Fitting a nanobody to a largely nonpolar site on a Rhodococcus lipase-family protein

A surface rich in proline, valine, leucine and cysteine offers a binder few charges to pair with. Recognition must depend largely on matching nonpolar shapes while satisfying whatever backbone groups become buried. Such a site, built from helices and loops, was studied here on a GDSL-like lipase/acylhydrolase family protein from an unclassified Rhodococcus. All structures and binding outcomes were predicted from models of the interface, and none was measured.

The target sequence was: MRSLIQLEALSADTDLVTVTIGANDINLVTTAPCCLNPLPERYGTSCADAFTAGGVDQQRPLVDQVAPQWGTALDEIRAHAPNAEIVVVGYGTYTPPGGCPDRQPMWPRGADYLQNVIDSVDDAMAAQARSRAMAFVDIRTVTSGHDICADVSRAHYAGVVPAESAVPLHPTALGMQAIGAYVAEQIR

The starting nanobody was: QVQLVESGGGSVQAGGSLRLSCAASGNISNFAVIGWFRQGPGKEREGVASINMLLRQTYYTDSVKGRFTISQDNAKNTIYLQMNSLKPEDTAMYFCAGIYSSYNDDGRLLLRWYWGRGTQVTVSS

The predicted pose of the binder on its target:
Amino acid sequence: MRSLIQLEALSADTDLVTVTIGANDINLVTTAPCCLNPLPERYGTSCADAFTAGGVDQQRPLVDQVAPQWGTALDEIRAHAPNAEIVVVGYGTYTPPGGCPDRQPMWPRGADYLQNVIDSVDDAMAAQARSRAMAFVDIRTVTSGHDICADVSRAHYAGVVPAESAVPLHPTALGMQAIGAYVAEQIR
Amino acid sequence: QVQLVESGGGSVQAGGSLRLSCAASGNISNFAVIGWFRQGPGKEREGVASINMLLRQTYYTDSVKGRFTISQDNAKNTIYLQMNSLKPEDTAMYFCAGIYSSYNDDGRLLLRWYWGRGTQVTVSS
């Protein structure tokens, strides 16, 4: 996601900026595919085990190390829109506890691990927003129950299956609508 | 667009060996996970063996562990299933399949299943 490419459109006349950043900066996009497994869990080692080998989580410390760069990006947005309210919108709930290995090719511990990394991104981003007196909208509750394991008709995030979607693990049209309505409600 | 093409199937007596090949039209290293599935007569499709390309780990179901070996040859853009000590129960249509990872022009991760058409393996007693 190239959230900063639009800085040239911001001005002193801008009253409101909503922004989501962070996932591309922490290898989350490359980490999620490591957790895909087509065979039953009993036959292998989860990505959770791989990323926590030696008793130290390899992904969450990276979130903390990169988070100041997210703060710098927020400062840049404020410099380009000095009179705007800036609202940071987090990432949502992509998988339920335990995932749904019979519907999406992720093992339970891998799904839990991945969602925990996403939650860490949200927490760190919220801290960066709070230290700058910017609002943070947590969309995990509005997307809970509408994750990649939900029925396609109700899902706010696209799963890996069915395969015809070109944008798995991204918001659906229904999800974009629900998230947008929730954000609008929260900034009142 | 990626195509997966299996070859190497055929008939063999119990105790024999076969090697299946799966050639990919795209860069096989871009699969997050790729492997072999099979469907026997009147049975549901099941996974047999797979490679998690990013973690560099191989996985096998219990029924084939010790007898089958999955491997890859990046120069030939191909994965293999070496099947030894074949049993009549191994009779099935064998499919190569995996989840291919790529990035679009906006840098978004794209994940897509690709399935081969299958190759028949028949093991006679």

Residues are numbered sequentially along each chain, without an antibody numbering scheme. Substituted residues always belong to the nanobody, and the residues they touch belong to the target.

The first round changed Leu54 to Tyr in CDR2, and Arg108 to Gly and Trp113 to Thr in CDR3. Leu54 had rested on the target's Pro33 and Cys34, Arg108 had met His170, and Trp113 had grazed Pro38, Val160 and Val161. The variant underperformed the starting design in silico. It could not be placed reliably on the target, so no contacts were available to explain the loss.

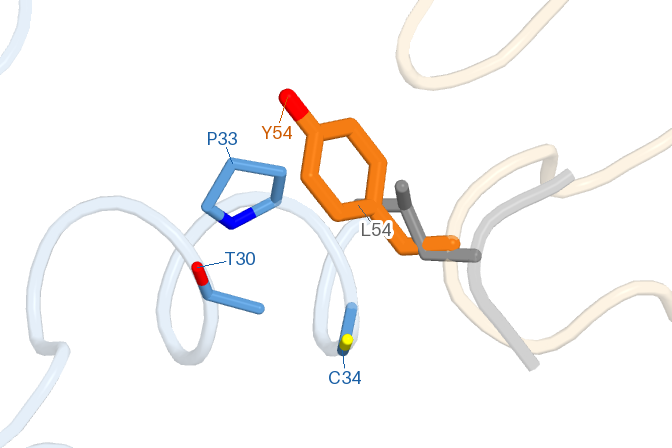
Leu54 to Tyr is shown near Thr30, Pro33 and Cys34, with the old side chain gray, the new one orange and target residues blue. Dashes in these pictures mark polar contacts in a single prediction; the discussion ignores those that don't recur across predictions.

The second round combined Leu55 to Met and Tyr59 to Arg in CDR2 with Leu111 to Val in CDR3. Leu55 had touched the target's Cys34, Cys47 and Ala50, and Leu111 had touched Pro33, Leu36, Val160 and Pro168. Tyr59 had lain against Tyr43, Gly44 and Trp107 while hydrogen bonding to the Thr45 backbone. This set was predicted to weaken binding. Its placement was also uncertain, and no single substitution could be blamed.

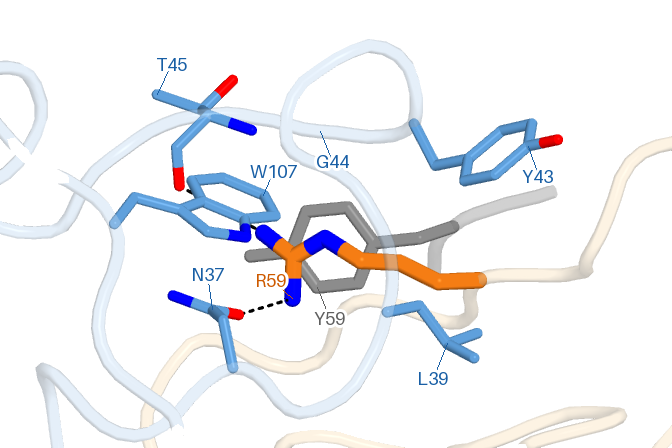
Tyr59 to Arg is shown with target residues Leu39, Tyr43, Thr45 and Trp107.

Leu55 to Val was then tested alone at the helical patch of Cys34, Cys47 and Ala50. It came out behind in the prediction, without a dependable binding geometry. Valine is shorter and branches nearer the backbone, so it may have failed to reach the surface that leucine covered.

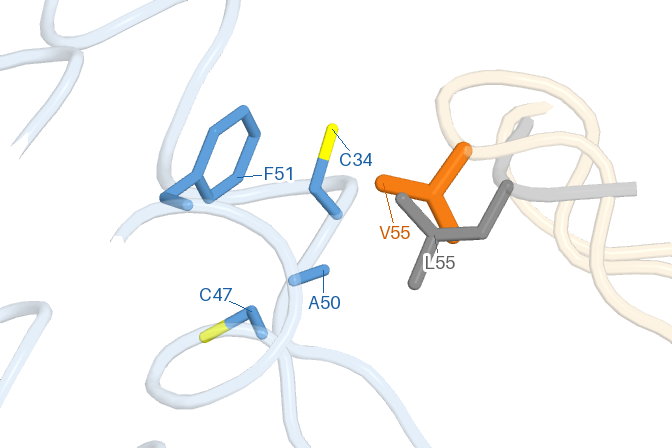
Leu55 to Val is shown beside the target's Cys34, Cys47, Ala50 and Phe51.

Round four changed Leu54 to Gly and Arg108 to Glu, replacing the side chains that had met Pro33 and Cys34, and His170, respectively. The pair outperformed the starting design in silico by a wide margin and became the best design so far. Gly54 only brushed Cys34, and Glu108 lay at the fringe of Val167 and His170. These slight contacts did not explain the gain, although glycine may have let CDR2 settle more comfortably. The round could not divide the credit.

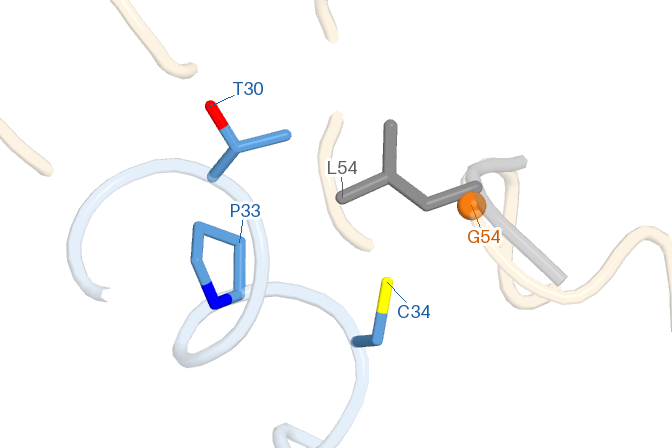
Leu54 to Gly is shown near the target's Thr30, Pro33 and Cys34.

On that background came Leu55 to Phe, where leucine now touched Phe51 as well as Cys34, Cys47 and Ala50. The prediction put the variant far behind. Phenylalanine kept the same partners, and the nanobody's Arg112 even gained a salt bridge to the target's Glu164, so the contacts gave no clear cause. Together with the valine result, this suggested a patch sensitive to side-chain shape.

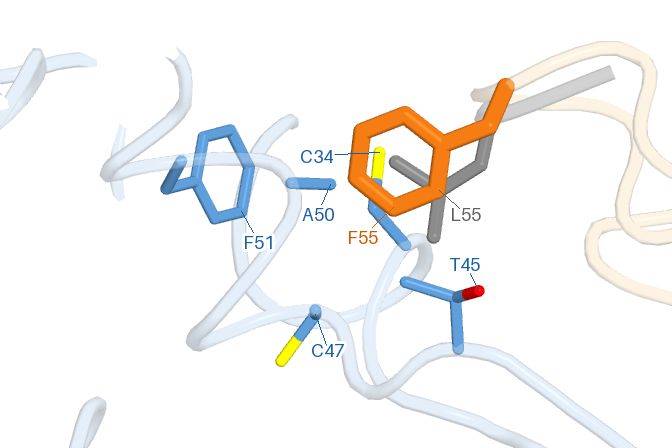
Leu55 to Phe is shown among target residues Cys34, Cys47, Ala50 and Phe51.

Round six changed Tyr59 to Ile, removing a ring that touched Gly44 and Trp107 and a hydrogen bond to the Thr45 backbone. The substitution was predicted to strengthen binding and was carried forward. Isoleucine retained Gly44 and Trp107 and added Leu39 and Tyr43, while the nanobody's Gln57 took over hydrogen bonding to Thr45. A compact aliphatic group probably fitted this nonpolar cluster better, with its neighbor meeting the polar requirement.

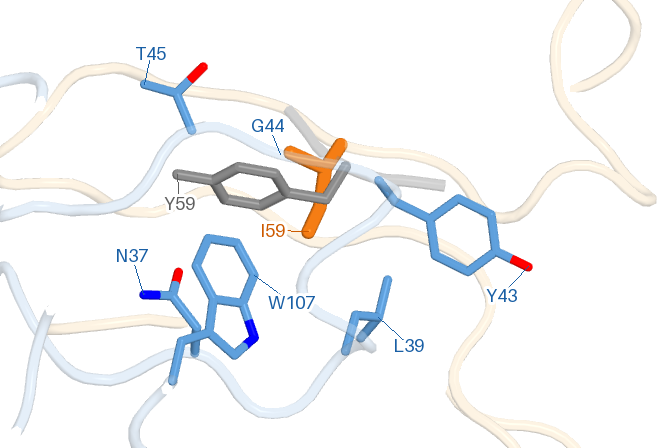
Tyr59 to Ile is shown with the target's Leu39, Tyr43, Gly44, Thr45 and Trp107.

The next substitution, Gly54 to Leu, restored the original side chain where glycine had skimmed Cys34. It underperformed the best design so far in silico. Leucine regained Pro33 and Cys34, but the nanobody's Ser50 lost Leu39 and its Asn52 no longer nestled against Cys34. Bulk here seemed to disturb the rest of CDR2, which supported a role for glycine in round four.

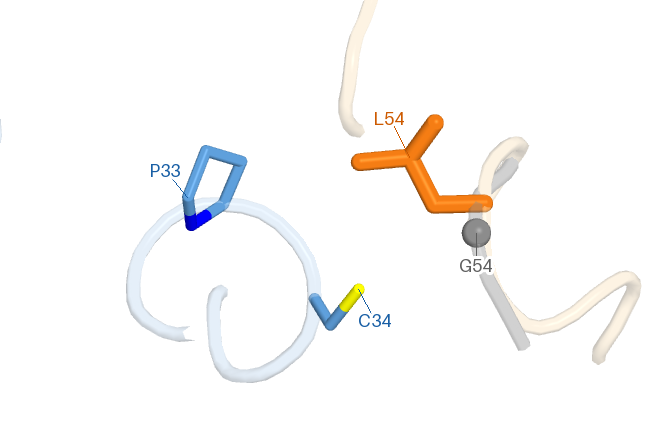
Gly54 to Leu is shown against the target's Pro33 and Cys34.

Round eight joined Ser50 to Gly and Gln57 to Asn in CDR2 with Leu109 to Arg in CDR3. Ser50 had touched Leu39, Gln57 had bonded to the Thr45 backbone, and Leu109 had covered Val29 and Pro33. Predicted binding weakened sharply. Arg109 kept leucine's partners and added a hydrogen bond to the Val29 backbone, but Gly50 scarcely reached Leu39 and Asn57 lost the bond to Thr45. The shortened CDR2 side chains were plausible causes.

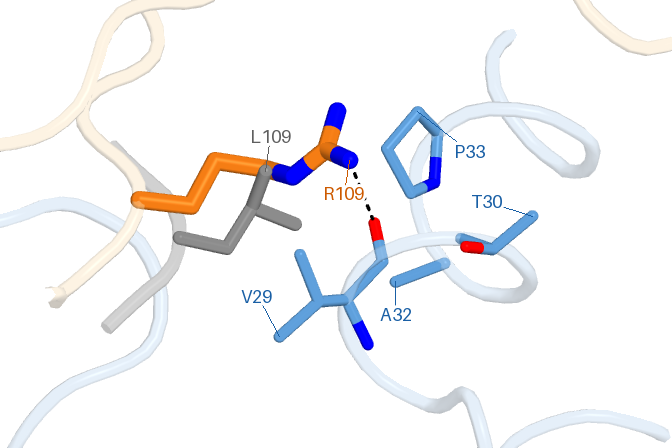
Leu109 to Arg is shown near the target's Val29, Thr30, Ala32 and Pro33.

Gly54 to Pro, Ile59 to Tyr and Trp113 to Arg followed together. Glycine had lain beside Cys34, isoleucine within the Leu39, Tyr43 and Trp107 cluster, and tryptophan against Pro38 and Val160. The combination came out far behind in the prediction and had no trustworthy placement. It reversed an earlier gain, and may also have suffered from a stiffer CDR2 or a charge on nonpolar surface.

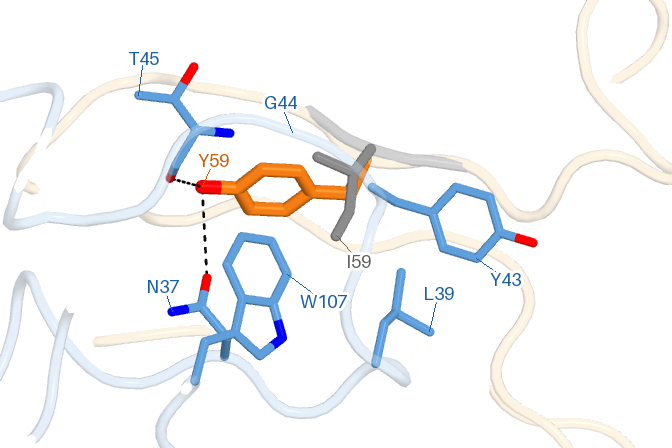
Ile59 to Tyr is shown with target residues Leu39, Tyr43, Thr45 and Trp107.

Round ten tested Leu109 to Arg by itself, over Val29 and Pro33. Predicted binding was essentially unchanged, and leucine was retained. Arginine again kept both contacts and bonded to the Val29 backbone, its long aliphatic stem presumably standing in for leucine. This pointed to the CDR2 substitutions as the likelier source of the loss in round eight.

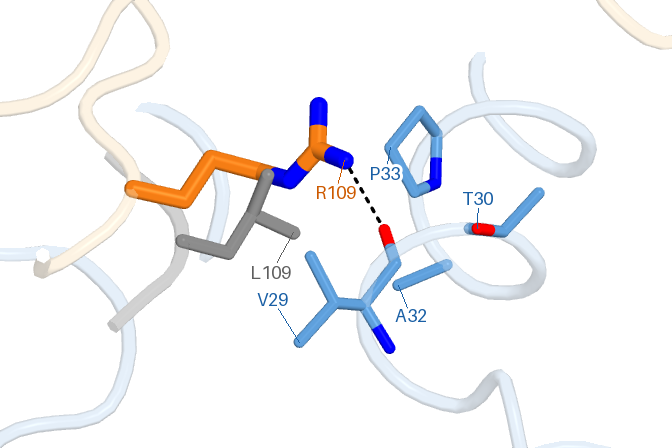
Leu109 to Arg is shown beside the target's Val29 and Pro33.

Asp106 to Ser altered a CDR3 residue that had only fleeting contact with the target's Asn24. The variant drew about level in silico and was not adopted. Serine made an equally marginal approach to Arg2, consistent with a position at the edge of the interface.

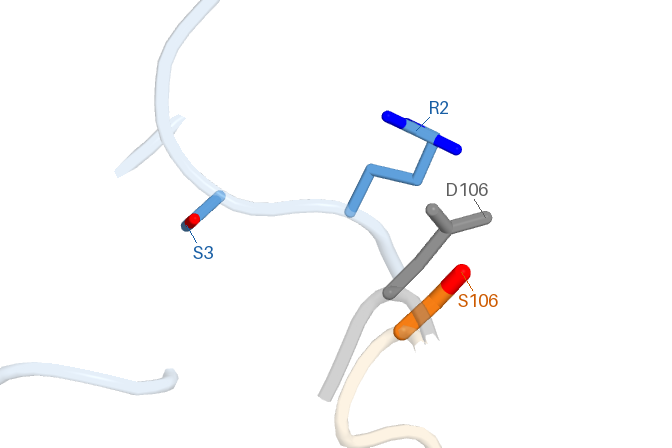
Asp106 to Ser is shown near the target's Arg2 and Ser3.

Round twelve paired Ala32 to Lys, at a CDR1 position touching Pro33, with Asp106 to Tyr at that peripheral site. The pair was predicted to weaken binding. Lysine still met Pro33 and tyrosine found no lasting partner, while contacts from the nanobody's Ser50 to Leu39, Leu109 to Pro33 and Leu111 to Leu36 disappeared. A long, charged side chain may have unsettled this nonpolar region, although its effect was not isolated.

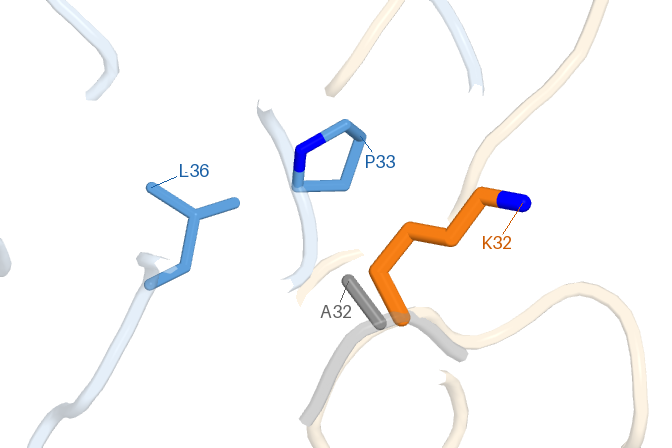
Ala32 to Lys is shown with the target's Pro33 and Leu36.

Next, Gly54 to Asp, beside Cys34, accompanied Leu109 to Ile, over Val29 and Pro33. This design greatly underperformed in silico. Aspartate pressed against Cys34, and isoleucine kept Val29 but lost Pro33. Either a poorly solvated carboxylate or the altered branching could have been responsible.

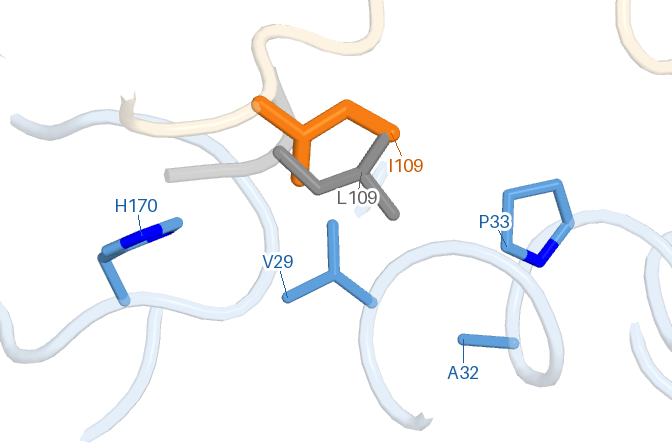
Leu109 to Ile is shown near target residues Val29, Ala32, Pro33 and His170.

Round fourteen changed Gln57 to Leu and Ile59 to Tyr, replacing both the hydrogen-bonding partner of Thr45 and the side chain seated among Leu39, Tyr43, Gly44 and Trp107. The result fell far behind in the prediction. Leu57 touched Thr45 without bonding to it, and Tyr59 recovered that backbone bond but gave up Leu39 and Tyr43. Dividing the polar and nonpolar roles this way appeared less favorable than using glutamine and isoleucine.

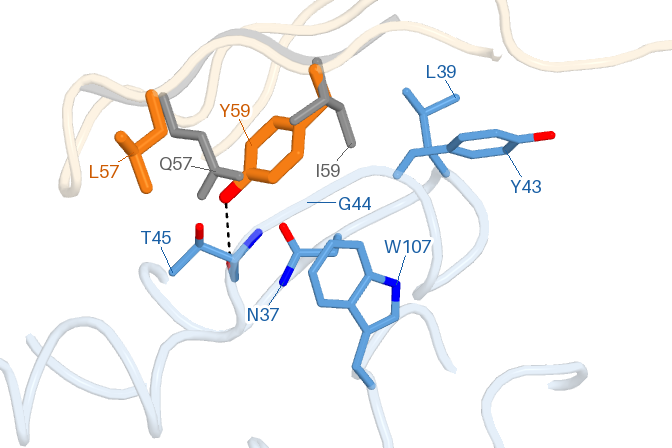
Gln57 to Leu and Ile59 to Tyr are shown with the target's Leu39, Tyr43, Thr45 and Trp107.

Another round combined Gly54 to Arg, Ile59 to Tyr and Trp113 to Tyr, at the positions facing Cys34, the Leu39 cluster, and Pro38 and Val160, respectively. It was predicted to weaken binding greatly. No reliable complex emerged, so the causes remained unresolved, though the result agreed with the earlier preferences at positions 54 and 59.

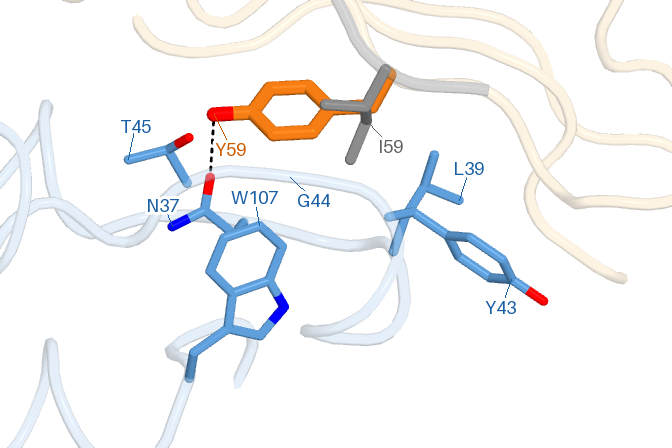
Ile59 to Tyr is shown amid the target's Leu39, Tyr43, Gly44 and Trp107.

Round sixteen introduced Ala32 to Val, Ser50 to Asn and Asn52 to Gln. Ala32 had touched Pro33, Ser50 had touched Leu39, and Asn52, in CDR2, had hydrogen bonded to the backbone of Cys34 and Leu36. The variant came out ahead in the prediction and became the best design so far. Val32 added Leu36, Asn50 added a hydrogen bond to Asn37, and Gln52 extended its backbone bonding to Pro33. Slightly longer reach along this stretch probably outweighed some lost CDR3 contacts, but no substitution could be credited individually.

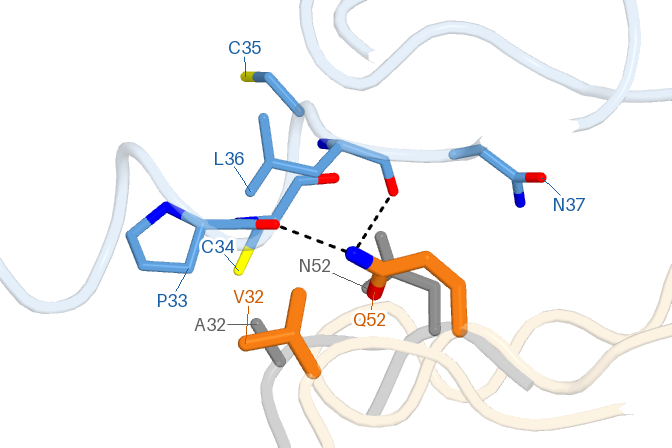
Asn52 to Gln and Ala32 to Val are shown along target residues Pro33 to Asn37.

Gln52 to Ile and Leu55 to Ile were then made together. Glutamine had bonded to the backbone of Pro33, Cys34 and Leu36, and leucine had rested on Cys34 and Cys47. The variant underperformed severely in silico and could not be positioned with confidence. An isoleucine side chain cannot form those hydrogen bonds, and at position 55 it shares valine's branching, so either change may have contributed.

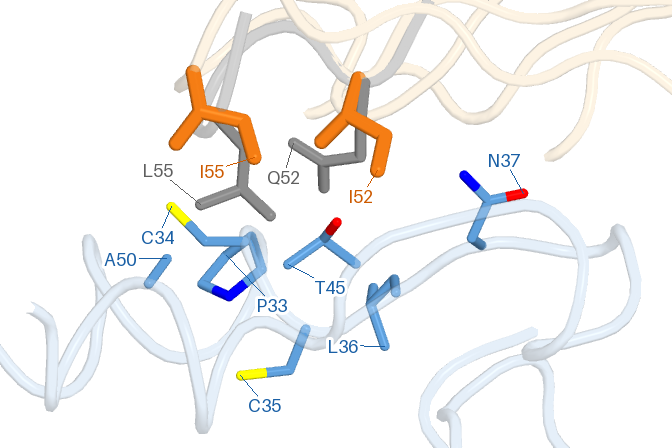
Gln52 to Ile and Leu55 to Ile are shown on the earlier design's pose, near the target's Pro33, Cys34, Leu36 and Ala50.

The best design overall was that of round sixteen, which had a confidently modeled interface and far outperformed the start in silico. It carried Ala32 to Val, Ser50 to Asn, Asn52 to Gln, Leu54 to Gly, Tyr59 to Ile and Arg108 to Glu.

Its sequence was: QVQLVESGGGSVQAGGSLRLSCAASGNISNFVVIGWFRQGPGKEREGVANIQMGLRQTIYTDSVKGRFTISQDNAKNTIYLQMNSLKPEDTAMYFCAGIYSSYNDDGELLLRWYWGRGTQVTVSS

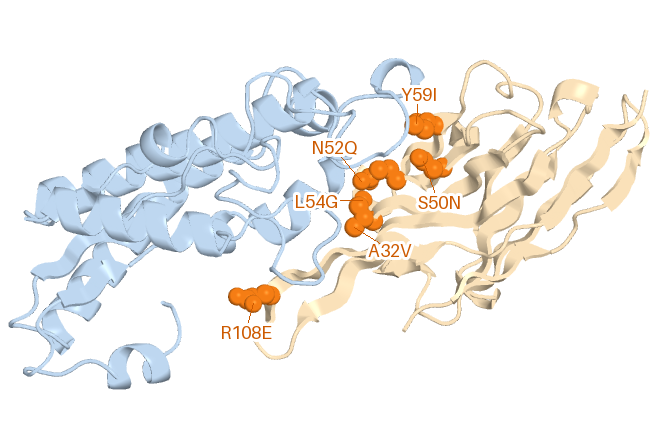
The final complex is shown with the target pale blue, the nanobody pale orange and the side chains that differ from the start as orange spheres.

The predictions favored a binder whose CDR2 combined closely fitted aliphatic groups with neutral hydrogen-bonding side chains. Leucine at position 55 suited the target's Cys34 and Cys47, isoleucine at 59 suited Leu39, Tyr43 and Trp107, and glycine was preferred at 54. The favored design placed amides at 50, 52 and 57 to engage Asn37, the backbone from Pro33 to Leu36, and the Thr45 backbone, with valine at 32 against Pro33 and Leu36. Its CDR3 covered the target's Val29, Pro38, Val160, Val161, Val167 and Pro168, mainly through Leu109, Leu110, Leu111 and Trp113, and paired Arg112 with Glu164. Serine at 106 and arginine at 109 were tolerated without predicted benefit. The predictions argued against adding a side chain at 54, reshaping Leu55 or restoring tyrosine at 59 and, less directly, against removing the hydrogen-bonding reach of positions 52 and 57.